# A helical minibinder against elongation factor 1-beta

The target is elongation factor 1-beta from Candidatus Thermoplasmatota, or possibly one domain of it: MWICGTIGDIMGEVGITIKIMPEDMEIDLEELKKKIEEVVPERIKIMKTEVTPVAFGLKALLFDMIMQDESPDELIEKISDVEGVGRAEIEKVGRLL

The starting design is a minibinder of 63 residues: SMIERILRILQIQIRIVRRMIRFVRELRAREGSPIYDRIIRILKRIKKRLNRPFFYHFDLLMQ

Computed backbone of the complex, before any changes:
């Protein structure tokens, strides 16, 4: 498990930034962040999280992560299913080479 | 602007549904009837469907 993903994919790792919008402005972003961290698979490394104001009293969470060169669809679906998440979308993606 | 007014209305609607879910959860805790779980699932589905028009208009505003 670790060996296959770590050694074979060093040159194939992908950096991804996912932007998460809460469903309304009453949602505690620190609590939402913790809930999201719980659903991110252990194989995906969270490098940085930050909060950025957007509009309408809403703030977004930005998650910078490193994952294998695979579809991010499952990750986005897991994050989108967290209670309090209004929308999760890819902001940026690129190979780490 | 008209888009901002639409966004405000949708935010209010989403908030109302969240409060309805909270209320039904309290009823479930008191009475324990399985009907409340079904009501909560329906309300959660409604809330999810409000997200689409909200973010559609949000994206228009952010252009």
């Amino acid at each position: 498990m670790w060996i296959c993903g770590t050694i074979g994919d060093i040159m194939g790792e992908v950096g991804i930034t996912i932007k998460i919008m809460p469903e309304d402005m009453e949602i505690d972003l620190e609590e939402l962040k913790k809930k999201i961290e719980e659903v991110v698979p252990e194989r995906i490394k969270i490098m940085k999280t930050e909060v950025t104001p957007v509009a309408f009293g809403l703030k977004a969470l930005l998650f910078d992560m490193i994952m294998q060169d695979e579809s991010p669809d499952e990750l986005i679906e897991k994050i989108s299913d967290v209670e309090g998440v209004g929308r999760a979308e890819i902001e940026k993606v690129g190979r780490l080479l | 602007s008209m888009i901002e007014r639409i966004l405000r209305i949708l935010q209010i609607q989403i908030r109302i549904v969240r409060r309805m879910i909270r209320f039904v959860r309290e009823l479930r805790a008191r009475e324990g009837s399985p009907i409340y779980d079904r009501i909560i699932r329906i309300l959660k589905r409604i809330k999810k469907r409000l997200n689409r028009p909200f973010f559609y208009h949000f994206d228009l505003l952010m252009q």

The site has two kinds of surface. Target M21, V54, A55 and L58, in strands, join F56 in a loop to form a nonpolar patch, with G86 and R87 alongside. Target loops also supply the acidic E23, D24, E26 and E83. The binder faces the site with two helices, and both contribute hydrophobic and positively charged side chains.

All structures and outcomes here are computed rather than measured, with each change in binding reflecting how a model rates the predicted interface. Every mutant is made from, and compared with, the best design so far, called the incumbent.

## The middle of each helix

The first mutant carries Q11→Y in helix 1, and its predicted affinity is far lower than that of the starting design. Binder Q11 only grazes target M25, F56 and L58. With tyrosine there, the binder cannot be placed reliably on the target, so there are no new contacts to interpret. One possibility is that a large, rigid ring does not fit where the flexible glutamine does. Light contact need not mean spare room.

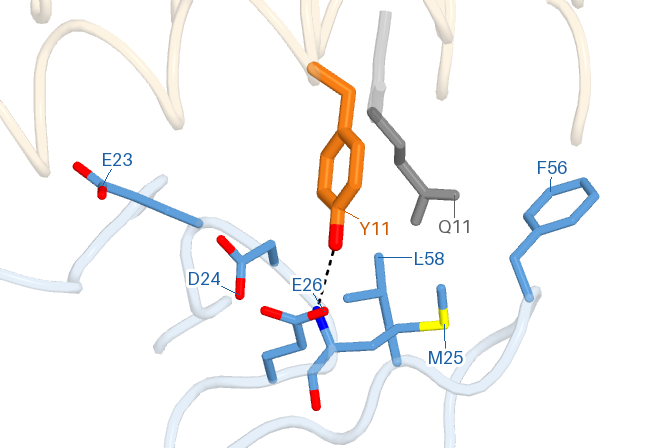
Q11→Y is shown near target D24, M25, F56 and L58, with the old side chain gray, the new one orange and target residues blue. Dashes in these pictures mark polar contacts in a single prediction; the text follows the consensus of the predictions, so the two can differ.

The replacement N51→L, in helix 2, is computed to be strongly favorable. The asparagine makes only glancing contact with target E23, V85 and G86, whereas the leucine rests against E23 and G86. Glycine leaves its backbone exposed, and glutamate has a nonpolar stem beneath its charge, so both offer surface that leucine can cover. The gain probably comes from this closer fit and from removing an amide that is costly to shield from water. This mutant becomes the incumbent.

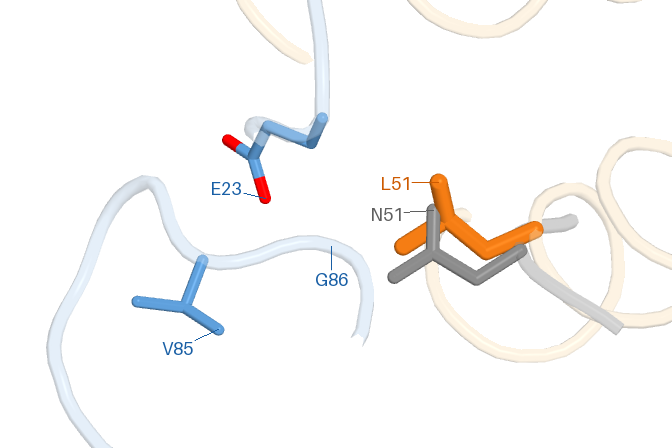
N51→L is shown beside target E23, V85 and G86.

## The polar side of helix 1 and the end of helix 2

With E26→D in the binder's helix 1, predicted affinity is essentially unchanged. Neither the glutamate nor the shorter aspartate keeps a contact with the target, and the charge stays the same, so the interface presumably has little to respond to. The incumbent keeps its glutamate.

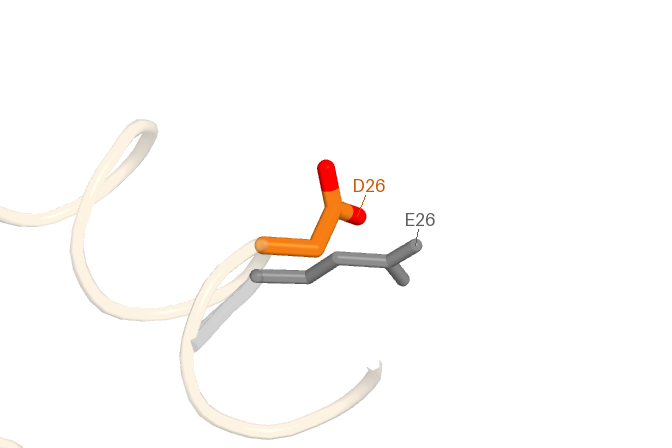
Binder E26→D is shown with no target residue near enough to draw.

Pairing R19→K in helix 1 with M62→A in helix 2 is computed to be unfavorable. Binder R19 forms a salt bridge with target E26, and binder M62 lies against target V54 and A55. Neither new side chain holds a lasting contact. Elsewhere, binder Q11 shifts from target F56 to D24, binder I14 and R22 pick up target E23 and E83 respectively, and binder R18 stops resting on target D24. The gains apparently fail to cover the losses, but the cost cannot be assigned to either replacement alone. The pair is set aside.

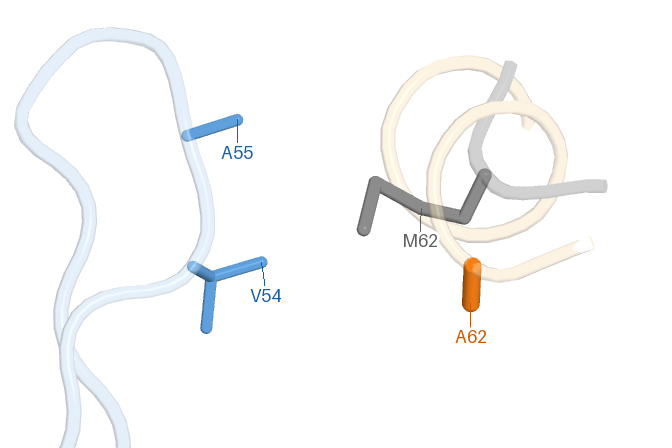
M62→A is shown with target V54 and A55.

Another double mutant, R22→K with R25→E in helix 1, is computed to be about neutral. Binder position 22 has no regular partner with either side chain, while position 25 gives up its salt bridge to target E83. Binder K44 and K47 now pair with E83 instead, which may compensate, and binder Q11 loses its contact with target F56. The incumbent stays.

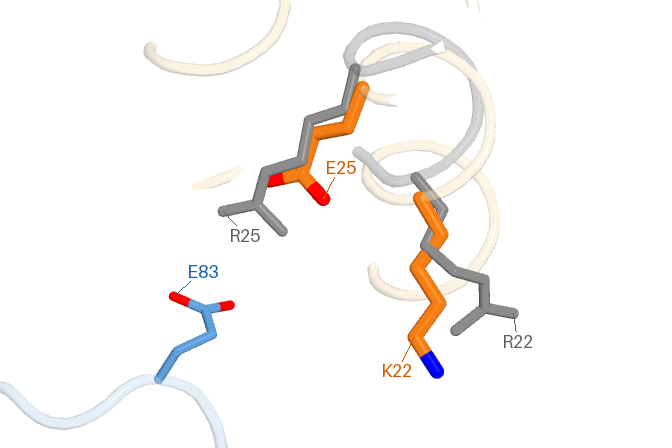
R22→K and R25→E are shown with target E83.

## The target's strands and the neighboring acidic loop

Predicted affinity is far lower after F55→N in helix 2. In the incumbent, the phenyl ring covers target M21, G86 and R87, and with asparagine no trustworthy arrangement of the complex emerges. A flat ring is well suited to lying over a glycine between long methionine and arginine side chains. A small amide probably cannot supply that broad nonpolar face.

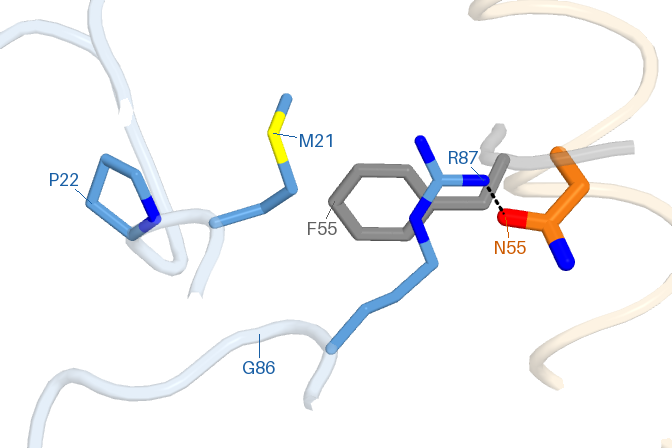
F55→N is shown among target M21, P22, G86 and R87.

At the same position, F55→T is computed to be strongly unfavorable. Once more the ring over target M21, G86 and R87 is removed, and the binder's placement becomes uncertain. Threonine offers a methyl group, but it is still small and polar, and it is a mediocre helix former. Together the two mutants suggest that binder F55 is an anchor, although they do not separate a need for aromaticity from a need for hydrophobic bulk. The phenylalanine stays.

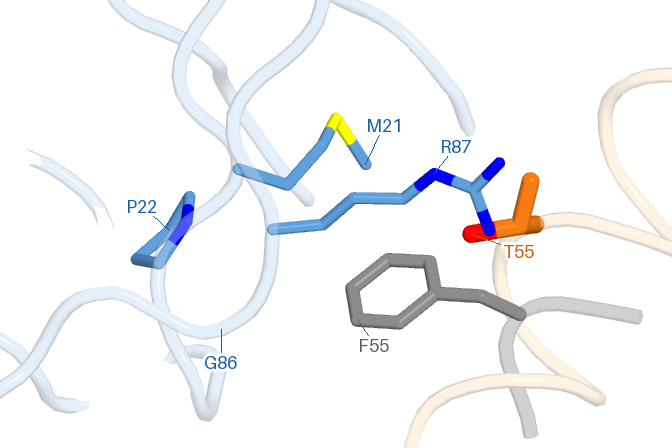
F55→T is shown against target M21, P22, G86 and R87.

The mutant R19→P, in helix 1, has lower predicted affinity than the incumbent. Proline keeps no contact with the target, and the salt bridges to target E26 from both binder R19 and R18 disappear. Binder R18 also lifts off target D24. Binder L7 gains contact with target M25, while binder Q11 leaves target F56 for D24 and a hydrogen bond to the M25 backbone. Proline lacks the backbone NH that a helix needs, so local distortion may add to the cost of the lost charge. The replacement is dropped.

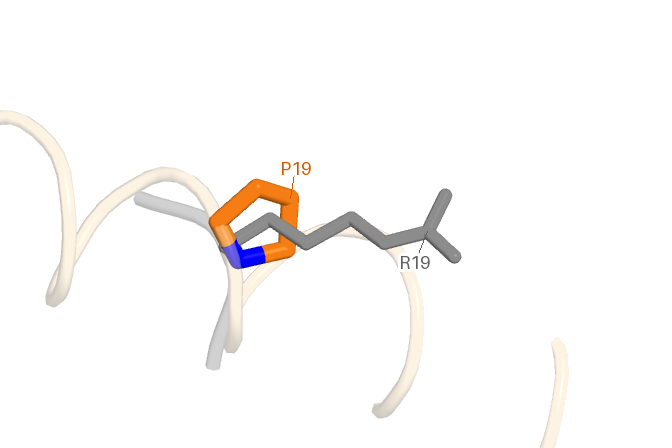
R19→P is shown with the old binder overlaid on the new pose and no target residue close enough to draw.

In helix 2, F58→I is computed to be favorable. The phenylalanine touches target M21, V54, A55 and L58, whereas the isoleucine keeps target L58 and takes up F56. The surroundings adjust as well. Binder R15 settles against target D24 and binder L61 against target A55, while binder Q11 and L51 lose their contacts with target F56 and G86 respectively. The salt bridge from binder R19 to target E26 also goes. A plausible reading is that the smaller, branched side chain lets the helices seat better, which would make fit more important here than reach. This mutant, carrying L51 and I58, is the new incumbent.

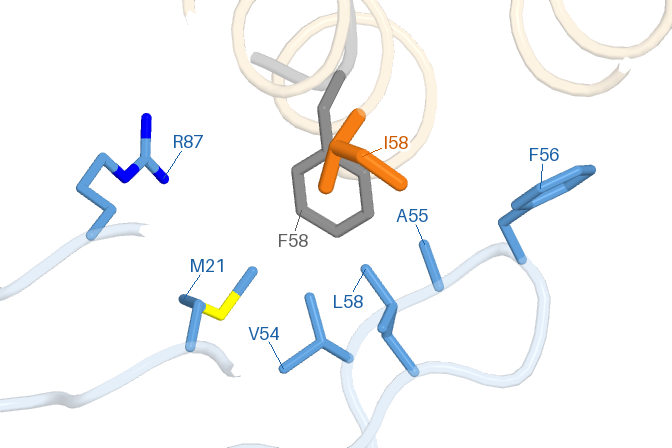
F58→I is shown with target M21, V54, A55, F56, L58 and R87.

## Target F56 and the acidic rim

Near the start of helix 1, L7→I gives lower predicted affinity. Both isomers contact target F56, but in the mutant binder F54 and I58 lose their hold on that ring, and binder R15 no longer rests on target D24. Isoleucine branches closer to the backbone than leucine does, and this difference in shape may disturb how several side chains gather around target F56. Binder L7 is retained.

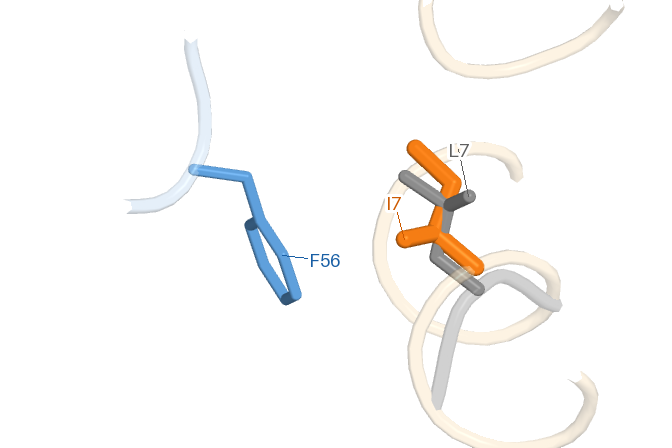
L7→I is shown next to target F56.

The charge reversal R18→E in helix 1 is computed to be highly unfavorable. Binder R18 lies along target E23, D24 and I27 and forms salt bridges with the two acids. Glutamate puts a negative charge beside those same acids, so attraction likely turns into repulsion. Contacts from binder K47 to target E23 and from binder L61 to target A55 are lost too. The incumbent keeps its arginine.

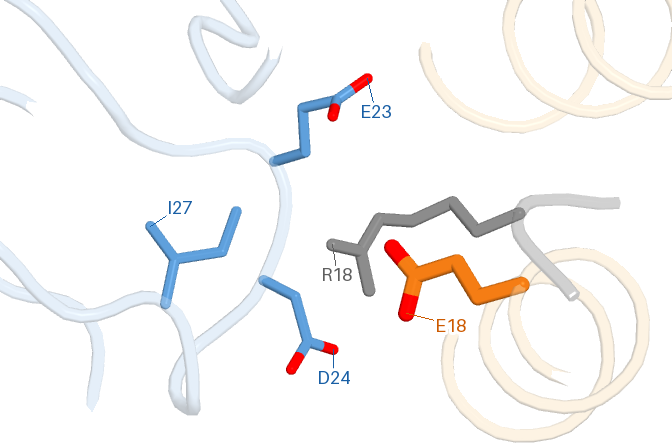
R18→E is shown facing target E23, D24 and I27.

When R19→K and M62→A are made together on the present incumbent, predicted affinity is higher. In this background binder R19 has no stable partner, and neither does the lysine. Binder M62 contacts only target V54, and the alanine just brushes V54 and A55. Binder L61 gains contact with target F56, although binder R15 loses its salt bridge to target E26 and binder R18 disengages from target D24.

The same pair is computed to be unfavorable before F58→I. The difference may be that the old side chains now have less to give up, so the effect of a replacement depends on its background. Neither replacement can be credited alone, and both pass into the new incumbent.

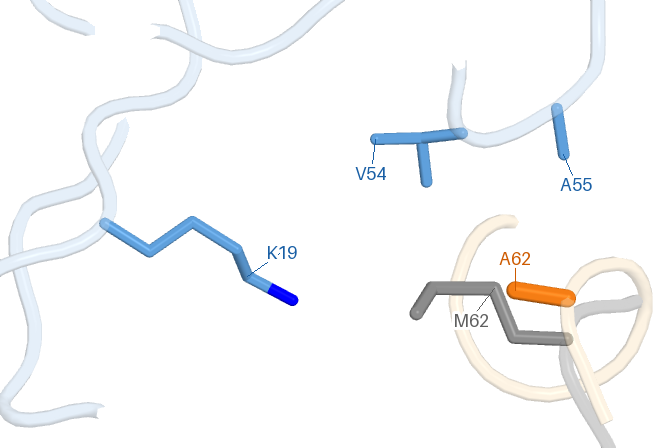
M62→A is shown with the target's own K19, V54 and A55.

On its own, R25→E leaves predicted affinity about where it was. The salt bridge to target E83 gives way to two negative charges near each other, which would ordinarily be a penalty. The contacts do not explain the tolerance, though water may screen the charges at this end of helix 1. The contrast with binder R18 suggests that salt bridges differ greatly in worth. The incumbent is unchanged.

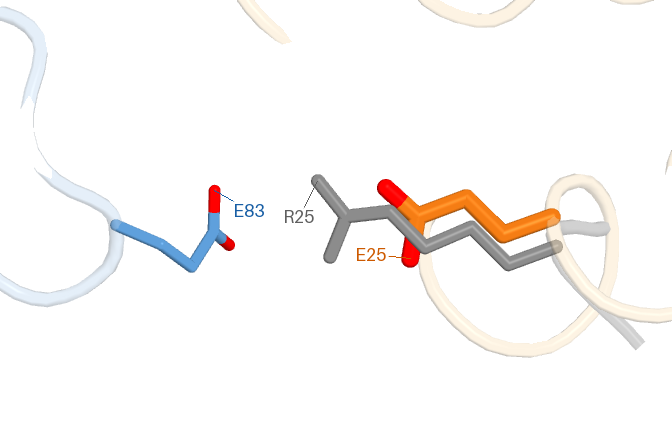
R25→E is shown near target E83.

The combination of R8→K and R25→H, both in helix 1, is computed to make little difference. Lysine leans on target F56 as the arginine does, presumably because both have a long aliphatic stem. Histidine does not maintain the link to target E83, which again suggests that this salt bridge is dispensable. Neither replacement is carried forward.

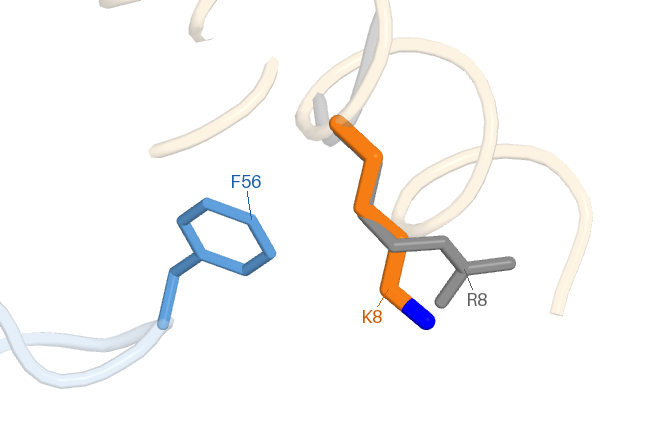
R8→K is shown alongside target F56.

## The C-terminal turns of helix 2

The replacement L61→F is computed to be unfavorable. Leucine contacts both target A55 and F56, while phenylalanine keeps only F56. Binder I3 and E4 come onto that target ring as binder F54 leaves it. Binder Q11 also meets target D24, and binder R25 parts from target E83. The larger side chain seems to reorganize the hydrophobic cluster into a poorer fit, and the leucine stays.

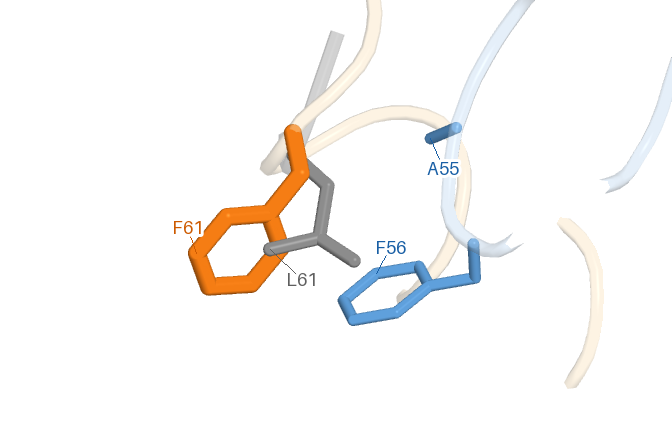
L61→F is shown with target A55 and F56.

For D59→V, predicted affinity is lower. Binder D59 forms a salt bridge with target R87, which valine hardly reaches and cannot neutralize. In helix 1, binder R15 takes over from R18 as the partner of target E26, and binder E4 gains contact with target F56. The missing charge pair is the simplest explanation, with valine's weak preference for helices a possible contributor. The aspartate is kept.

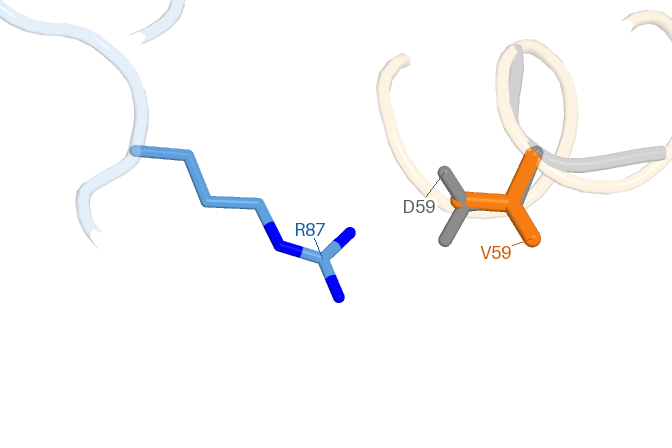
D59→V is shown opposite target R87.

## Helix 1 along the target's loops

Shortening a side chain by Q11→N is computed to be unfavorable. Glutamine only skims target D24, M25 and F56, while asparagine sits against D24 and M25 and makes a hydrogen bond to the M25 backbone. Binder E4, I14 and R15 also gain contacts, with target F56, E23 and E26 respectively. However, binder R15 loses its salt bridge to target D24, and binder F54 and L61 come away from target F56 and A55 respectively. The new hydrogen bond may draw the binder out of a better overall position. The incumbent keeps Q11.

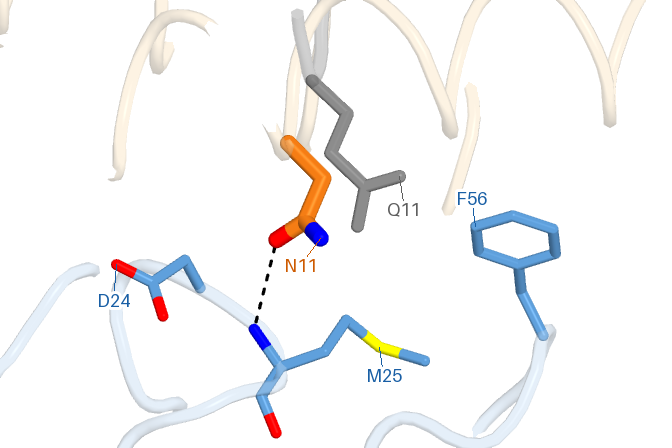
Q11→N is shown with target D24, M25 and F56.

With L7→Q, predicted affinity is much lower. Leucine presses against target F56, and glutamine scarcely meets it. Binder I3 moves onto the ring, and binder Q11 engages target D24 and the M25 backbone, while binder R15 lets go of target D24 and binder R25 of target E83. A polar amide is probably a poor cover for the phenyl ring. Taken with the isoleucine mutant, this suggests that both hydrophobicity and shape matter at binder position 7, where leucine remains.

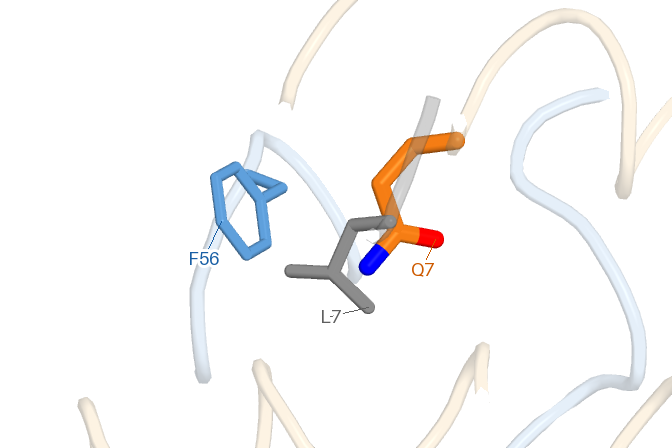
L7→Q is shown beside target F56.

The mutant R25→I is computed to be roughly equivalent to the incumbent. Isoleucine gives up the salt bridge to target E83 and finds no other lasting contact. Acidic, polar and hydrophobic side chains all fare about as well as arginine here, so the position appears to contribute little. The replacement is not adopted.

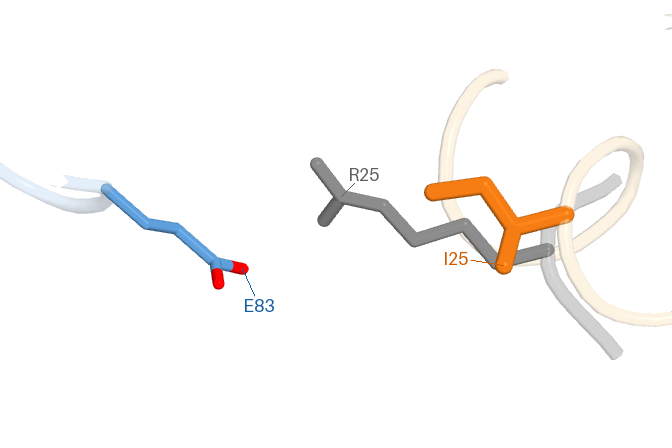
R25→I is shown with target E83.

## The interface as a whole

The best design carries N51→L, F58→I, R19→K and M62→A. Its interface is modelled with confidence, and its predicted affinity is far higher than that of the starting design.

Its sequence is: SMIERILRILQIQIRIVRKMIRFVRELRAREGSPIYDRIIRILKRIKKRLLRPFFYHIDLLAQ

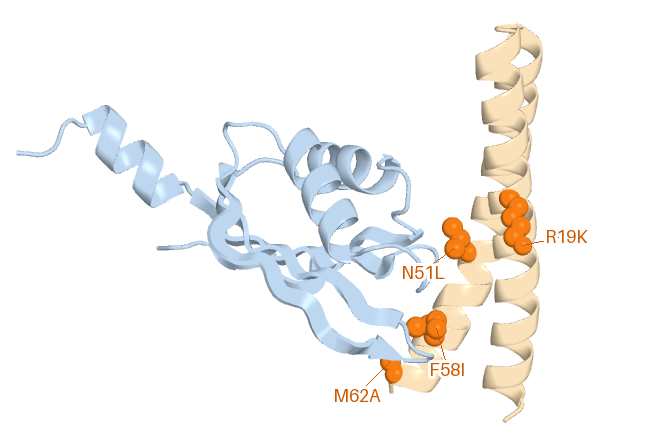
The whole final complex is shown with the target pale blue, the binder pale orange and the side chains that differ from the start as orange spheres.

The predictions favor a binder with a closely fitted hydrophobic face. Binder F55 supplies a large ring over target M21, G86 and R87, and binder L51 provides nonpolar contact with target E23. Around target A55, F56 and L58, the favored cluster is binder L7, F54, I58 and L61, with either arginine or lysine at position 8. Shape counts within this cluster: leucine is preferred to isoleucine at 7, and the aliphatic residues are preferred to phenylalanine at 58 and 61.

Beside that face, the predictions favor complementary charges, most clearly a positive side chain at binder position 18 against the target's acidic loop and a negative one at 59 opposite target R87. Binder R15 and K47 also pair with that loop, though neither is varied. Binder position 25 is permissive, and conservative changes at 22 and 26 are tolerated. Binder K19 with A62 is favored only in the background containing I58.

The changes to avoid, by these predictions, are small polar residues at binder position 55, a polar residue at 7, a negative charge at 18 and proline at 19 within helix 1. Position 11 is best left as glutamine, since both the bulkier tyrosine and the shorter asparagine lower predicted affinity, the latter despite adding a hydrogen bond.